# Designing a minibinder against a DUF7344 domain-containing protein

The target is a DUF7344 domain-containing protein from Natrarchaeobaculum sulfurireducens.

Target sequence: MESDSMTEHPIVDEDGLVRATCDLESLFRLLANDRRRQVAATLEAMADDCIDLEETLTAVATANGDSKADRDDWRVEFHHVHLPLFEDVGLMEYDEHTGTVRWYHCDVLTDVLSAVDADRSAVVR

Starting binder sequence: SKSRFIEAILSFISSLYYIKDEELVKELANAAYSGNYDDMEKAYEKLKKQELPEEALKNTESVLEILKNAGESDKAIIRRLKSAMLRVIKKRKQ

Folding the sequences together gives this model.
Amino acid sequence: MESDSMTEHPIVDEDGLVRATCDLESLFRLLANDRRRQVAATLEAMADDCIDLEETLTAVATANGDSKADRDDWRVEFHHVHLPLFEDVGLMEYDEHTGTVRWYHCDVLTDVLSAVDADRSAVVR
Amino acid sequence: SKSRFIEAILSFISSLYYIKDEELVKELANAAYSGNYDDMEKAYEKLKKQELPEEALKNTESVLEILKNAGESDKAIIRRLKSAMLRVIKKRKQ
Repeated sequence: MESDSMTEHPIVDEDGLVRATCDLESLFRLLANDRRRQVAATLEAMADDCIDLEETLTAVATANGDSKADRDDWRVEFHHVHLPLFEDVGLMEYDEHTGTVRWYHCDVLTDVLSAVDADRSAVVR
Repeated sequence: SKSRFIEAILSFISSLYYIKDEELVKELANAAYSGNYDDMEKAYEKLKKQELPEEALKNTESVLEILKNAGESDKAIIRRLKSAMLRVIKKRKQ
């Protein structure tokens, strides 16, 4: 049963104020990469919507067993490839002065992450 | 653990946006979330005859190969993504 009468999928801040409309094609392309899903799941799990990016990237690298060299490569790759993708969709705002990201919410993203078991903290389920 | 499987499915869902043939896009989605290899193969053969982005064709082929050996847990993941596929199909009509 298709209960979704809306054709738009808002991206909202922590107060529910609409920031953007989620482009579904771009969202699914964004989520097709495992590391991007891990970043999204990590940020979704946090209570604070303004989070240290380097700590987030390190957590993802550690979860994947990255060597020191691989972690450095991951940070460079994130800034050059992945961060622009998150920003283009409207899920992330990066503040280079503080090194923090502001994370926004989209119900479709949450649904997809739940469907594909993207809970990075849950060795328990 | 299942990162390649999930990447293939989500990439495929993204590709549904570019398939203009209304009946074919529904056929592809139905085959995928039902986990039906034979139906997916039929739909894929029709898709190859159409003019579409090479990436969309590649993503569909990847799902076809995955369904060939998919277990019940793999099929369950795809079924949970049924509503996501339907949302993409609905959005592209606008």

All structures and effects on binding described here are computed predictions, not measurements.

## The helical surface around target Phe28 and Val116

According to the structural model, the binder mutant p.Ser11Gln/p.Ile77Gly greatly decreases binding to the target. In the starting binder, Ser11 only grazes target Ala32, while Ile77 rests against target Val116. The mutant cannot be placed reliably on the target. Glycine removes a nonpolar side chain and tends to destabilize helices, but the glutamine may share the blame. The starting sequence remains the working design, the reference for the next mutant.

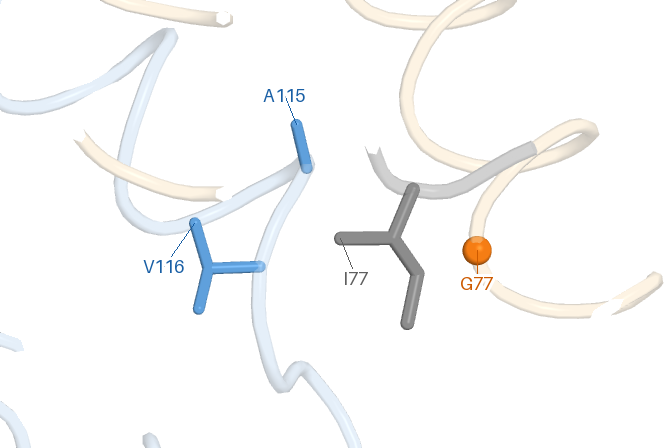
The p.Ile77Gly replacement near target Ala115 and Val116, with the old side chain gray, the new one orange and target residues blue, as in all close-ups. Here and below, any dashes link polar atoms that lie close in one sampled model; the text follows the consensus of the predictions, so the two can differ.

If p.Ser11Asn/p.Leu81Ile is made, the binder is predicted to bind worse. Asn11 grazes target Ala32 just as serine does. Leu81 meets target Ala115 and Val116, whereas Ile81 keeps only Val116. The binder settles differently, gaining some contacts but losing those with target Asp34 through Ser3, Val112 through Leu10, and Val116 through Ile77. Isoleucine's branch near the backbone may fit poorly, although its effect is not isolated. Neither replacement is kept.

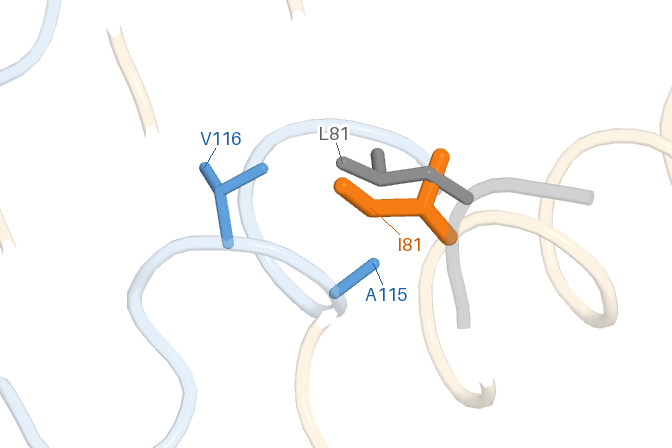
The p.Leu81Ile replacement near target Ala115 and Val116, with the old binder laid onto the new pose.

Should p.Leu10Ile be adopted, the target is expected to be held far more weakly. Leu10, in binder helix 1, nestles among target Phe28, Leu31, Ala32 and Val112. With isoleucine, no dependable complex emerges. The two residues are isomers, so this patch appears to select for shape as well as hydrophobicity. Leu10 stays.

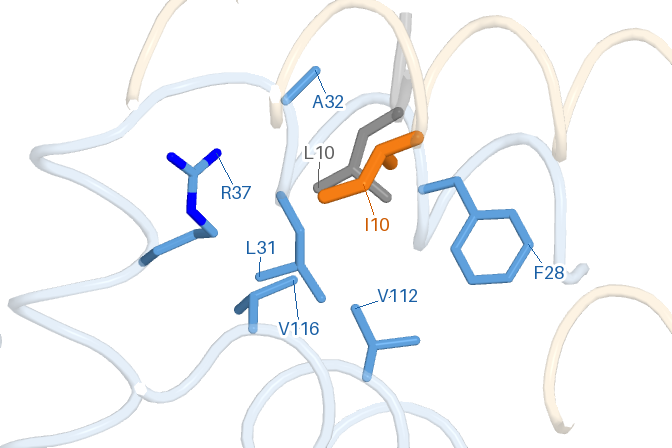
The p.Leu10Ile replacement with target Phe28, Leu31, Ala32, Arg37, Val112 and Val116.

The predicted effect of p.Ile77Leu on binding is an improvement. Like isoleucine, Leu77 in binder helix 5 touches target Val116, and it also reaches Asp119. Elsewhere, binder Tyr17 gains contact with target Leu24 and Phe28, while binder Leu10 and Val88 lose Phe28. Leucine branches farther from the backbone and suits helices well, which may let the binder sit more comfortably. This mutant becomes the working design.

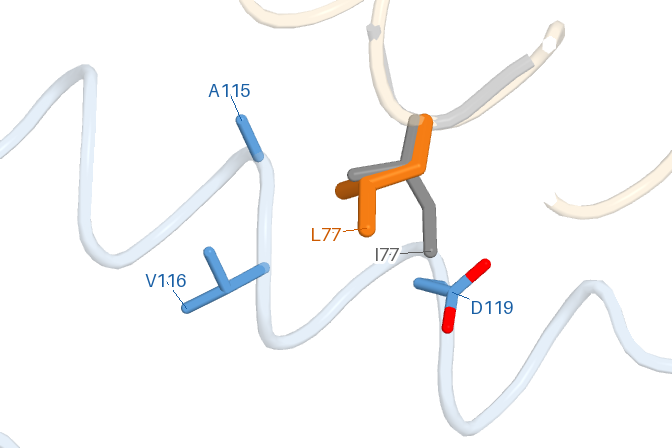
The p.Ile77Leu replacement near target Ala115, Val116 and Asp119, with the old binder laid onto the new pose.

## The target's Ala32 to Arg37 segment and the face of binder helix 5

The model indicates that p.Glu7Met/p.Leu77Lys sharply decreases binding. Binder Glu7 lies against target Ala32 and Asn33 and hydrogen bonds to the backbone of Asp34, while Leu77 meets target Val116 and Asp119. The mutant has no trustworthy bound arrangement. Methionine gives up a polar group, and lysine brings a charge toward a nonpolar valine. Either could be costly, and both are discarded.

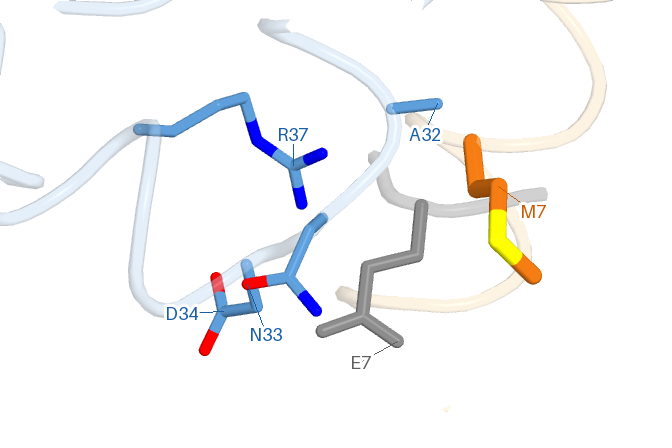
The p.Glu7Met replacement with target Ala32, Asn33, Asp34 and Arg37.

With p.Ser3Glu, the binder is expected to bind worse. Binder Ser3 sits against target Asp34. Glutamate keeps that contact and forms a salt bridge with target Arg37, but its negative charge lies close to that of Asp34. Target Phe28 also regains binder Leu10 and Val88 while losing Tyr17. Repulsion plausibly outweighs the new bridge, a reminder to consider every neighbor of an added charge. Ser3 is retained.

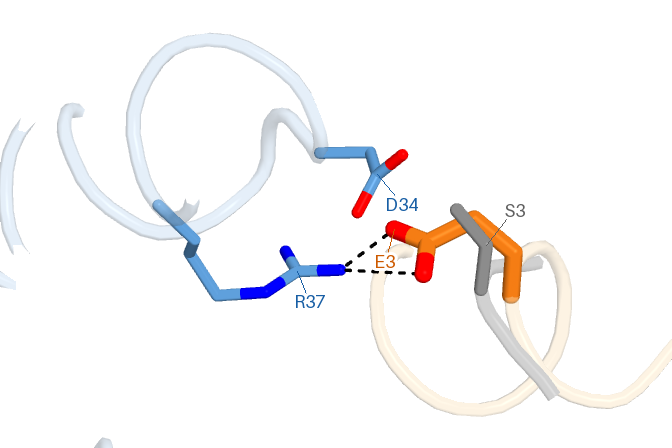
The p.Ser3Glu replacement beside target Asp34 and Arg37.

Should p.Leu81Ala be adopted, the predicted hold on the target becomes much weaker. In the working design, Leu81 covers target Val112 and Ala115. The alanine mutant finds no convincing position, probably because a methyl group cannot fill the space that leucine occupies. Leu81 stays.

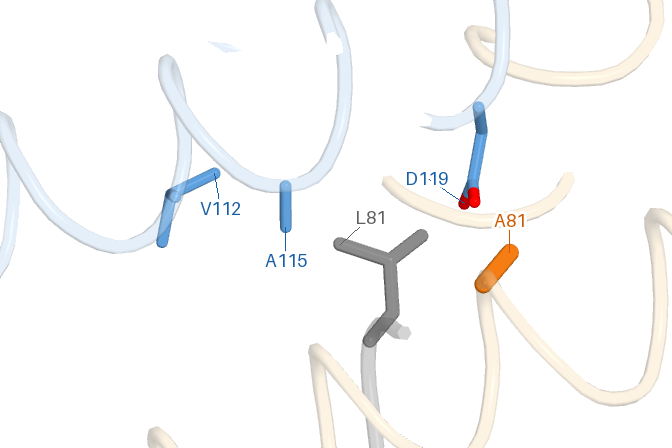
The p.Leu81Ala replacement with target Val112, Ala115 and Asp119.

## The margins of the interface

For p.Gln94Ile, the prediction is a large impairment of binding. Gln94, the binder's last residue, just brushes target Glu8, and isoleucine has no persistent partner. Binder Tyr18 meanwhile gains a hydrogen bond to target Arg29. These small changes do not explain so large an effect. The replacement is dropped.

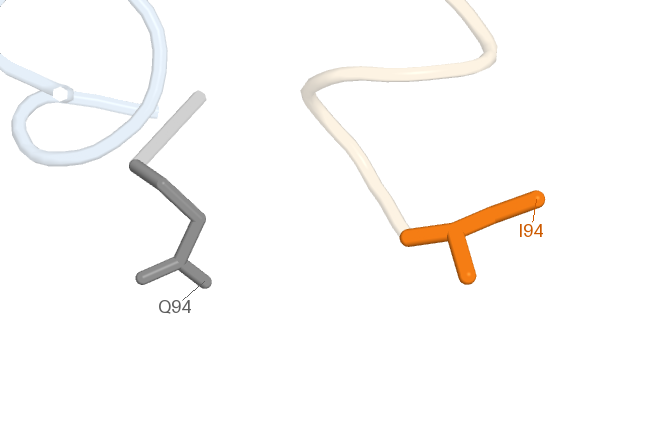
The p.Gln94Ile replacement, with the old binder laid onto the new pose and no target residue close enough to draw.

According to the model, p.Glu72Met greatly decreases binding. Glu72, in binder helix 5, has no lasting contact with the target, yet the methionine mutant cannot be docked with any certainty. The contacts offer no explanation, and Glu72 is kept.

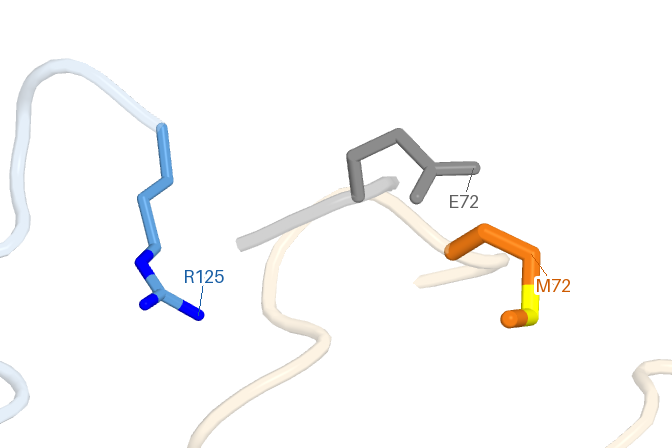
The p.Glu72Met replacement and target Arg125, with the mutant laid onto the earlier design's pose.

## Polar contacts along binder helices 1 and 5

If p.Glu7Met/p.Arg80Met is made, the binder is predicted to bind far worse. Binder Arg80 lies along target Ala115, Ala118 and Asp119, hydrogen bonding to the Ala115 backbone and forming a salt bridge with Asp119. Methionine can reproduce neither polar interaction, nor the bond from binder Glu7 to the target Asp34 backbone. No reliable complex results. Both mutants containing Met7 fare badly, but neither tests it alone. The working design is unchanged.

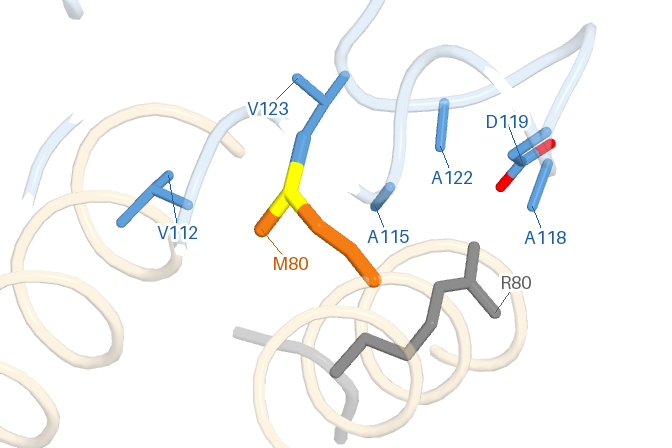
The p.Arg80Met replacement with target Val112, Ala115, Ala118, Asp119, Ala122 and Val123.

Should p.Tyr18Val/p.Arg80Asn be adopted, the target is expected to be held more tightly. Val18 still touches target Glu25 but lacks tyrosine's hydrogen bond to it. Asn80 gives up target Ala118 and the Asp119 salt bridge, while preserving both the contact with Ala115 and the hydrogen bond to its backbone. Binder Leu10 regains target Phe28. The lost polar interactions thus appear dispensable, although the gain cannot be assigned to either replacement. Both enter the working design.

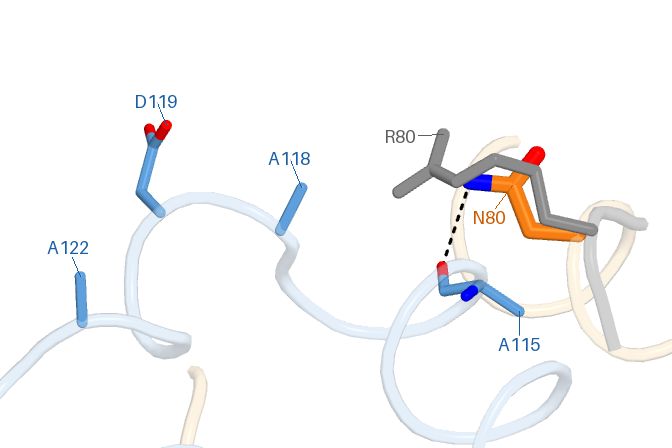
The p.Arg80Asn replacement with target Ala115, Ala118, Asp119 and Ala122.

The computed effect of p.Ser14Lys on binding is a severe impairment. Binder Ser14 fits against target Phe28 and Arg29 and hydrogen bonds to the Glu25 backbone. With lysine, the binder's placement becomes uncertain. A long cationic side chain probably crowds this close approach and may be repelled by Arg29. Ser14 stays.

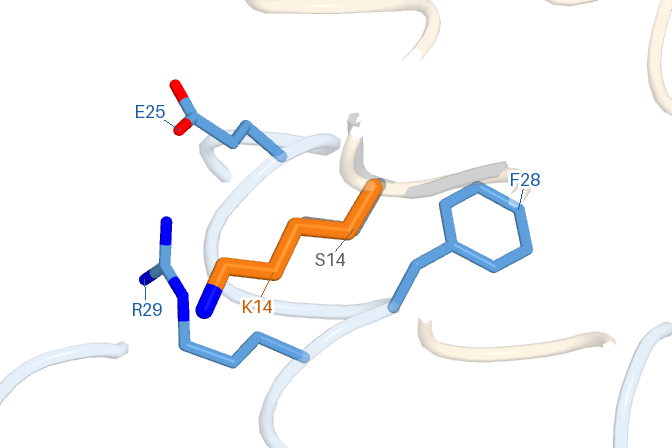
The p.Ser14Lys replacement near target Glu25, Phe28 and Arg29, with the mutant laid onto the earlier design's pose.

According to the model, p.Glu7Lys strongly decreases binding. Lys7 retains contact with target Ala32 but loses Asn33 and the hydrogen bond to the Asp34 backbone, and the binder moves on the target. Lysine cannot accept a hydrogen bond as glutamate does, and its charge may be unwelcome near target Arg37. It is not carried forward.

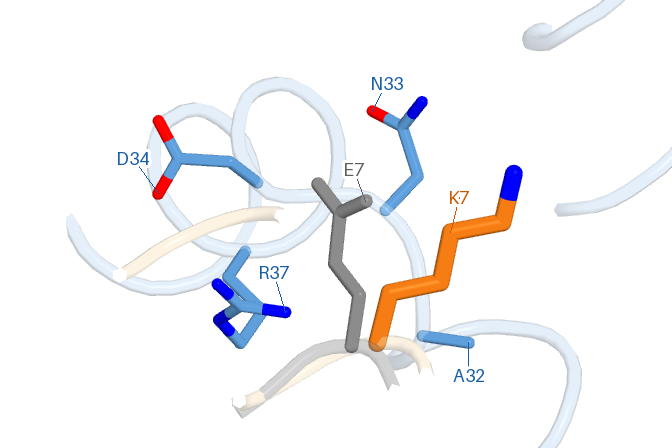
The p.Glu7Lys replacement with target Ala32, Asn33, Asp34 and Arg37.

## Binder helix 4 and the side chains facing target Phe28 and Val116

If p.Glu55Asp is made, the binder is predicted to bind much worse. Neither residue at this position in binder helix 4 makes a sustained target contact, yet binder Glu7 loses its hydrogen bond to the target Asp34 backbone. Aspartate's lower helix propensity might act indirectly, but the contacts leave the size of the effect unexplained. Glu55 is retained.

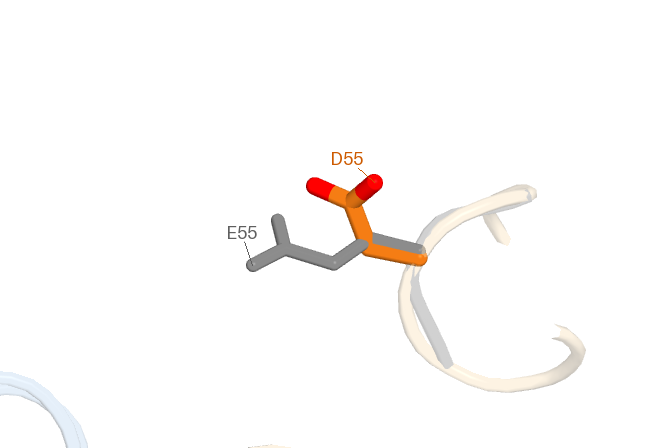
The p.Glu55Asp replacement, with the old binder laid onto the new pose and no target residue close enough to draw.

Should p.Ile13Ala/p.Leu77Val be adopted, the modelled grip on the target weakens greatly. Ala13 still meets target Phe28, as isoleucine does, but Val77 loses target Val116 and only skims Asp119. The binder repositions: Leu10 parts from target Val112, Val18 parts from Glu25, and Asn80 loses its bond to the Ala115 backbone. Shrinking both side chains may remove too much nonpolar support, though their separate costs are unknown. Neither change is kept.

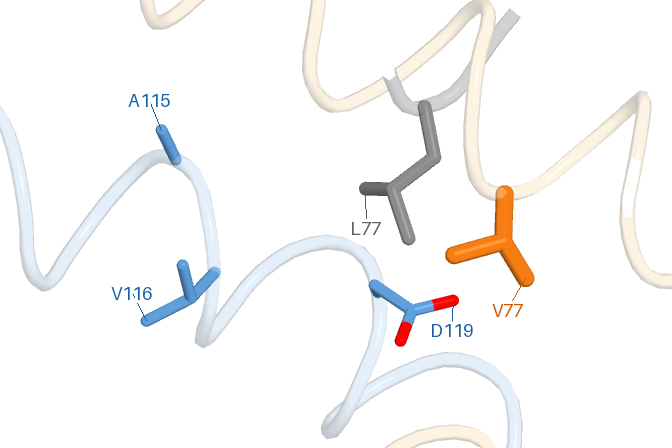
The p.Leu77Val replacement with target Ala115, Val116 and Asp119.

For p.Leu77Trp, a large impairment of binding is predicted. Tryptophan keeps leucine's contact with target Val116 and adds a hydrogen bond to its backbone, while binder Lys91 gains a salt bridge with target Asp111. However, the binder is displaced, separating its Ser3 from target Asp34 and its Asn80 from Ala115. The bulky ring seems to win local interactions at the expense of the overall fit. Leu77 stays.

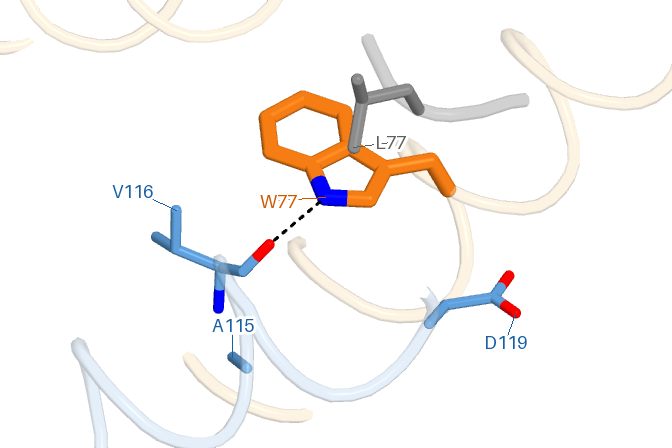
The p.Leu77Trp replacement with target Ala115, Val116 and Asp119.

## The target loop at Ala32 and Asn33

According to the model, p.Glu7Tyr greatly decreases binding. Where glutamate lies against target Ala32 and Asn33 and bonds to the Asp34 backbone, tyrosine yields no credible complex. Its hydroxyl can hydrogen bond, but the rigid ring probably cannot bring it into position so close to the loop. The replacement is discarded.

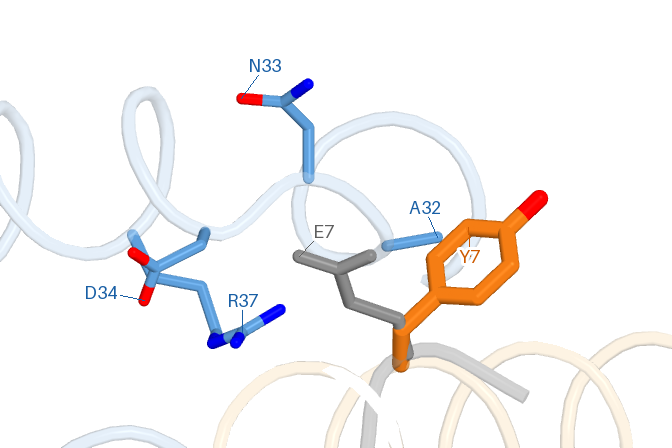
The p.Glu7Tyr replacement with target Ala32, Asn33, Asp34 and Arg37.

If p.Glu7Asn is made, the binder is predicted to bind better. Asn7 stays against target Ala32 and trades the bond to the Asp34 backbone for hydrogen bonds to the Asn33 backbone and to Arg37. Binder Lys2 gains a salt bridge with target Asp119, while Leu77 loses contact with target Val116. The shorter polar side chain appears well placed to engage the loop and the arginine together. This mutant becomes the working design.

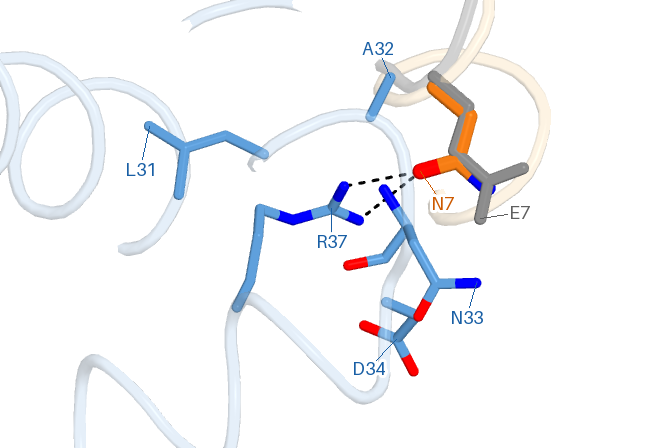
The p.Glu7Asn replacement with target Leu31, Ala32, Asn33, Asp34 and Arg37.

Should p.Asn7Asp be adopted, the target is expected to be held about equally tightly. Asp7 touches target Ala32 and Asn33, bonds to the backbone of Asp34 instead of Asn33, and forms a salt bridge with Arg37. Binder Lys2 loses its bridge to target Asp119. The similar outcomes suggest that short reach and the ability to accept hydrogen bonds matter more here than a negative charge. Asn7 is retained.

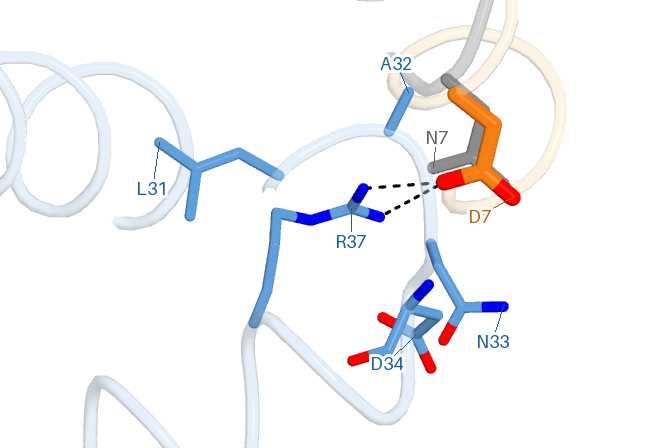
The p.Asn7Asp replacement with target Leu31, Ala32, Asn33, Asp34 and Arg37.

## The complete interface

The best design overall carries p.Glu7Asn/p.Tyr18Val/p.Ile77Leu/p.Arg80Asn. It is predicted to bind far better than the starting binder, and its interface is modelled with confidence.

Final binder sequence: SKSRFINAILSFISSLYVIKDEELVKELANAAYSGNYDDMEKAYEKLKKQELPEEALKNTESVLEILKNAGESDKALIRNLKSAMLRVIKKRKQ

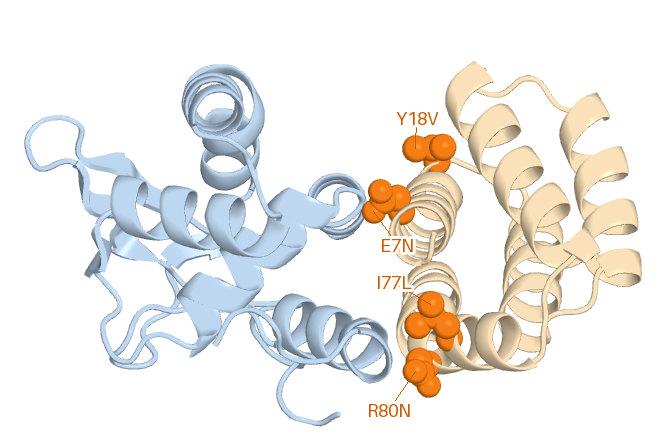
The whole final complex, with the target pale blue, the binder pale orange and side chains that differ from the start shown as orange spheres.

The predictions favor a closely fitted nonpolar center on binder helices 1 and 5. Leu10 meets target Phe28, Leu31, Ala32 and Val112, with Ile13, Tyr17 and Ala84 also gathered around Phe28. Binder Ile6 and Leu81 cover target Val116. Leucine is the preferred residue among those tried at binder positions 10, 77 and 81, even though Leu77 has no steady target contact in the final model.

Around this center, the predictions favor compact polar side chains: serine at binder position 3 beside target Asp34, asparagine or aspartate at 7 beside the loop and Arg37, and serine at 14 against the Glu25 backbone. Asn80, introduced together with Val18, is enough to maintain the bond to the target Ala115 backbone. Binder Lys2 and Arg87 form salt bridges with target Asp119 and Asp111, respectively, though neither position is varied.

The predictions disfavor isoleucine at binder position 10, alanine at 81, tryptophan at 77, glutamate at 3, lysine at 7 or 14, and tyrosine at 7. They also caution against assuming that positions with little or no target contact, such as 55, 72 and 94, are free to change. For this target, they favor side chains of the right size and shape over added bonds that disturb the fit.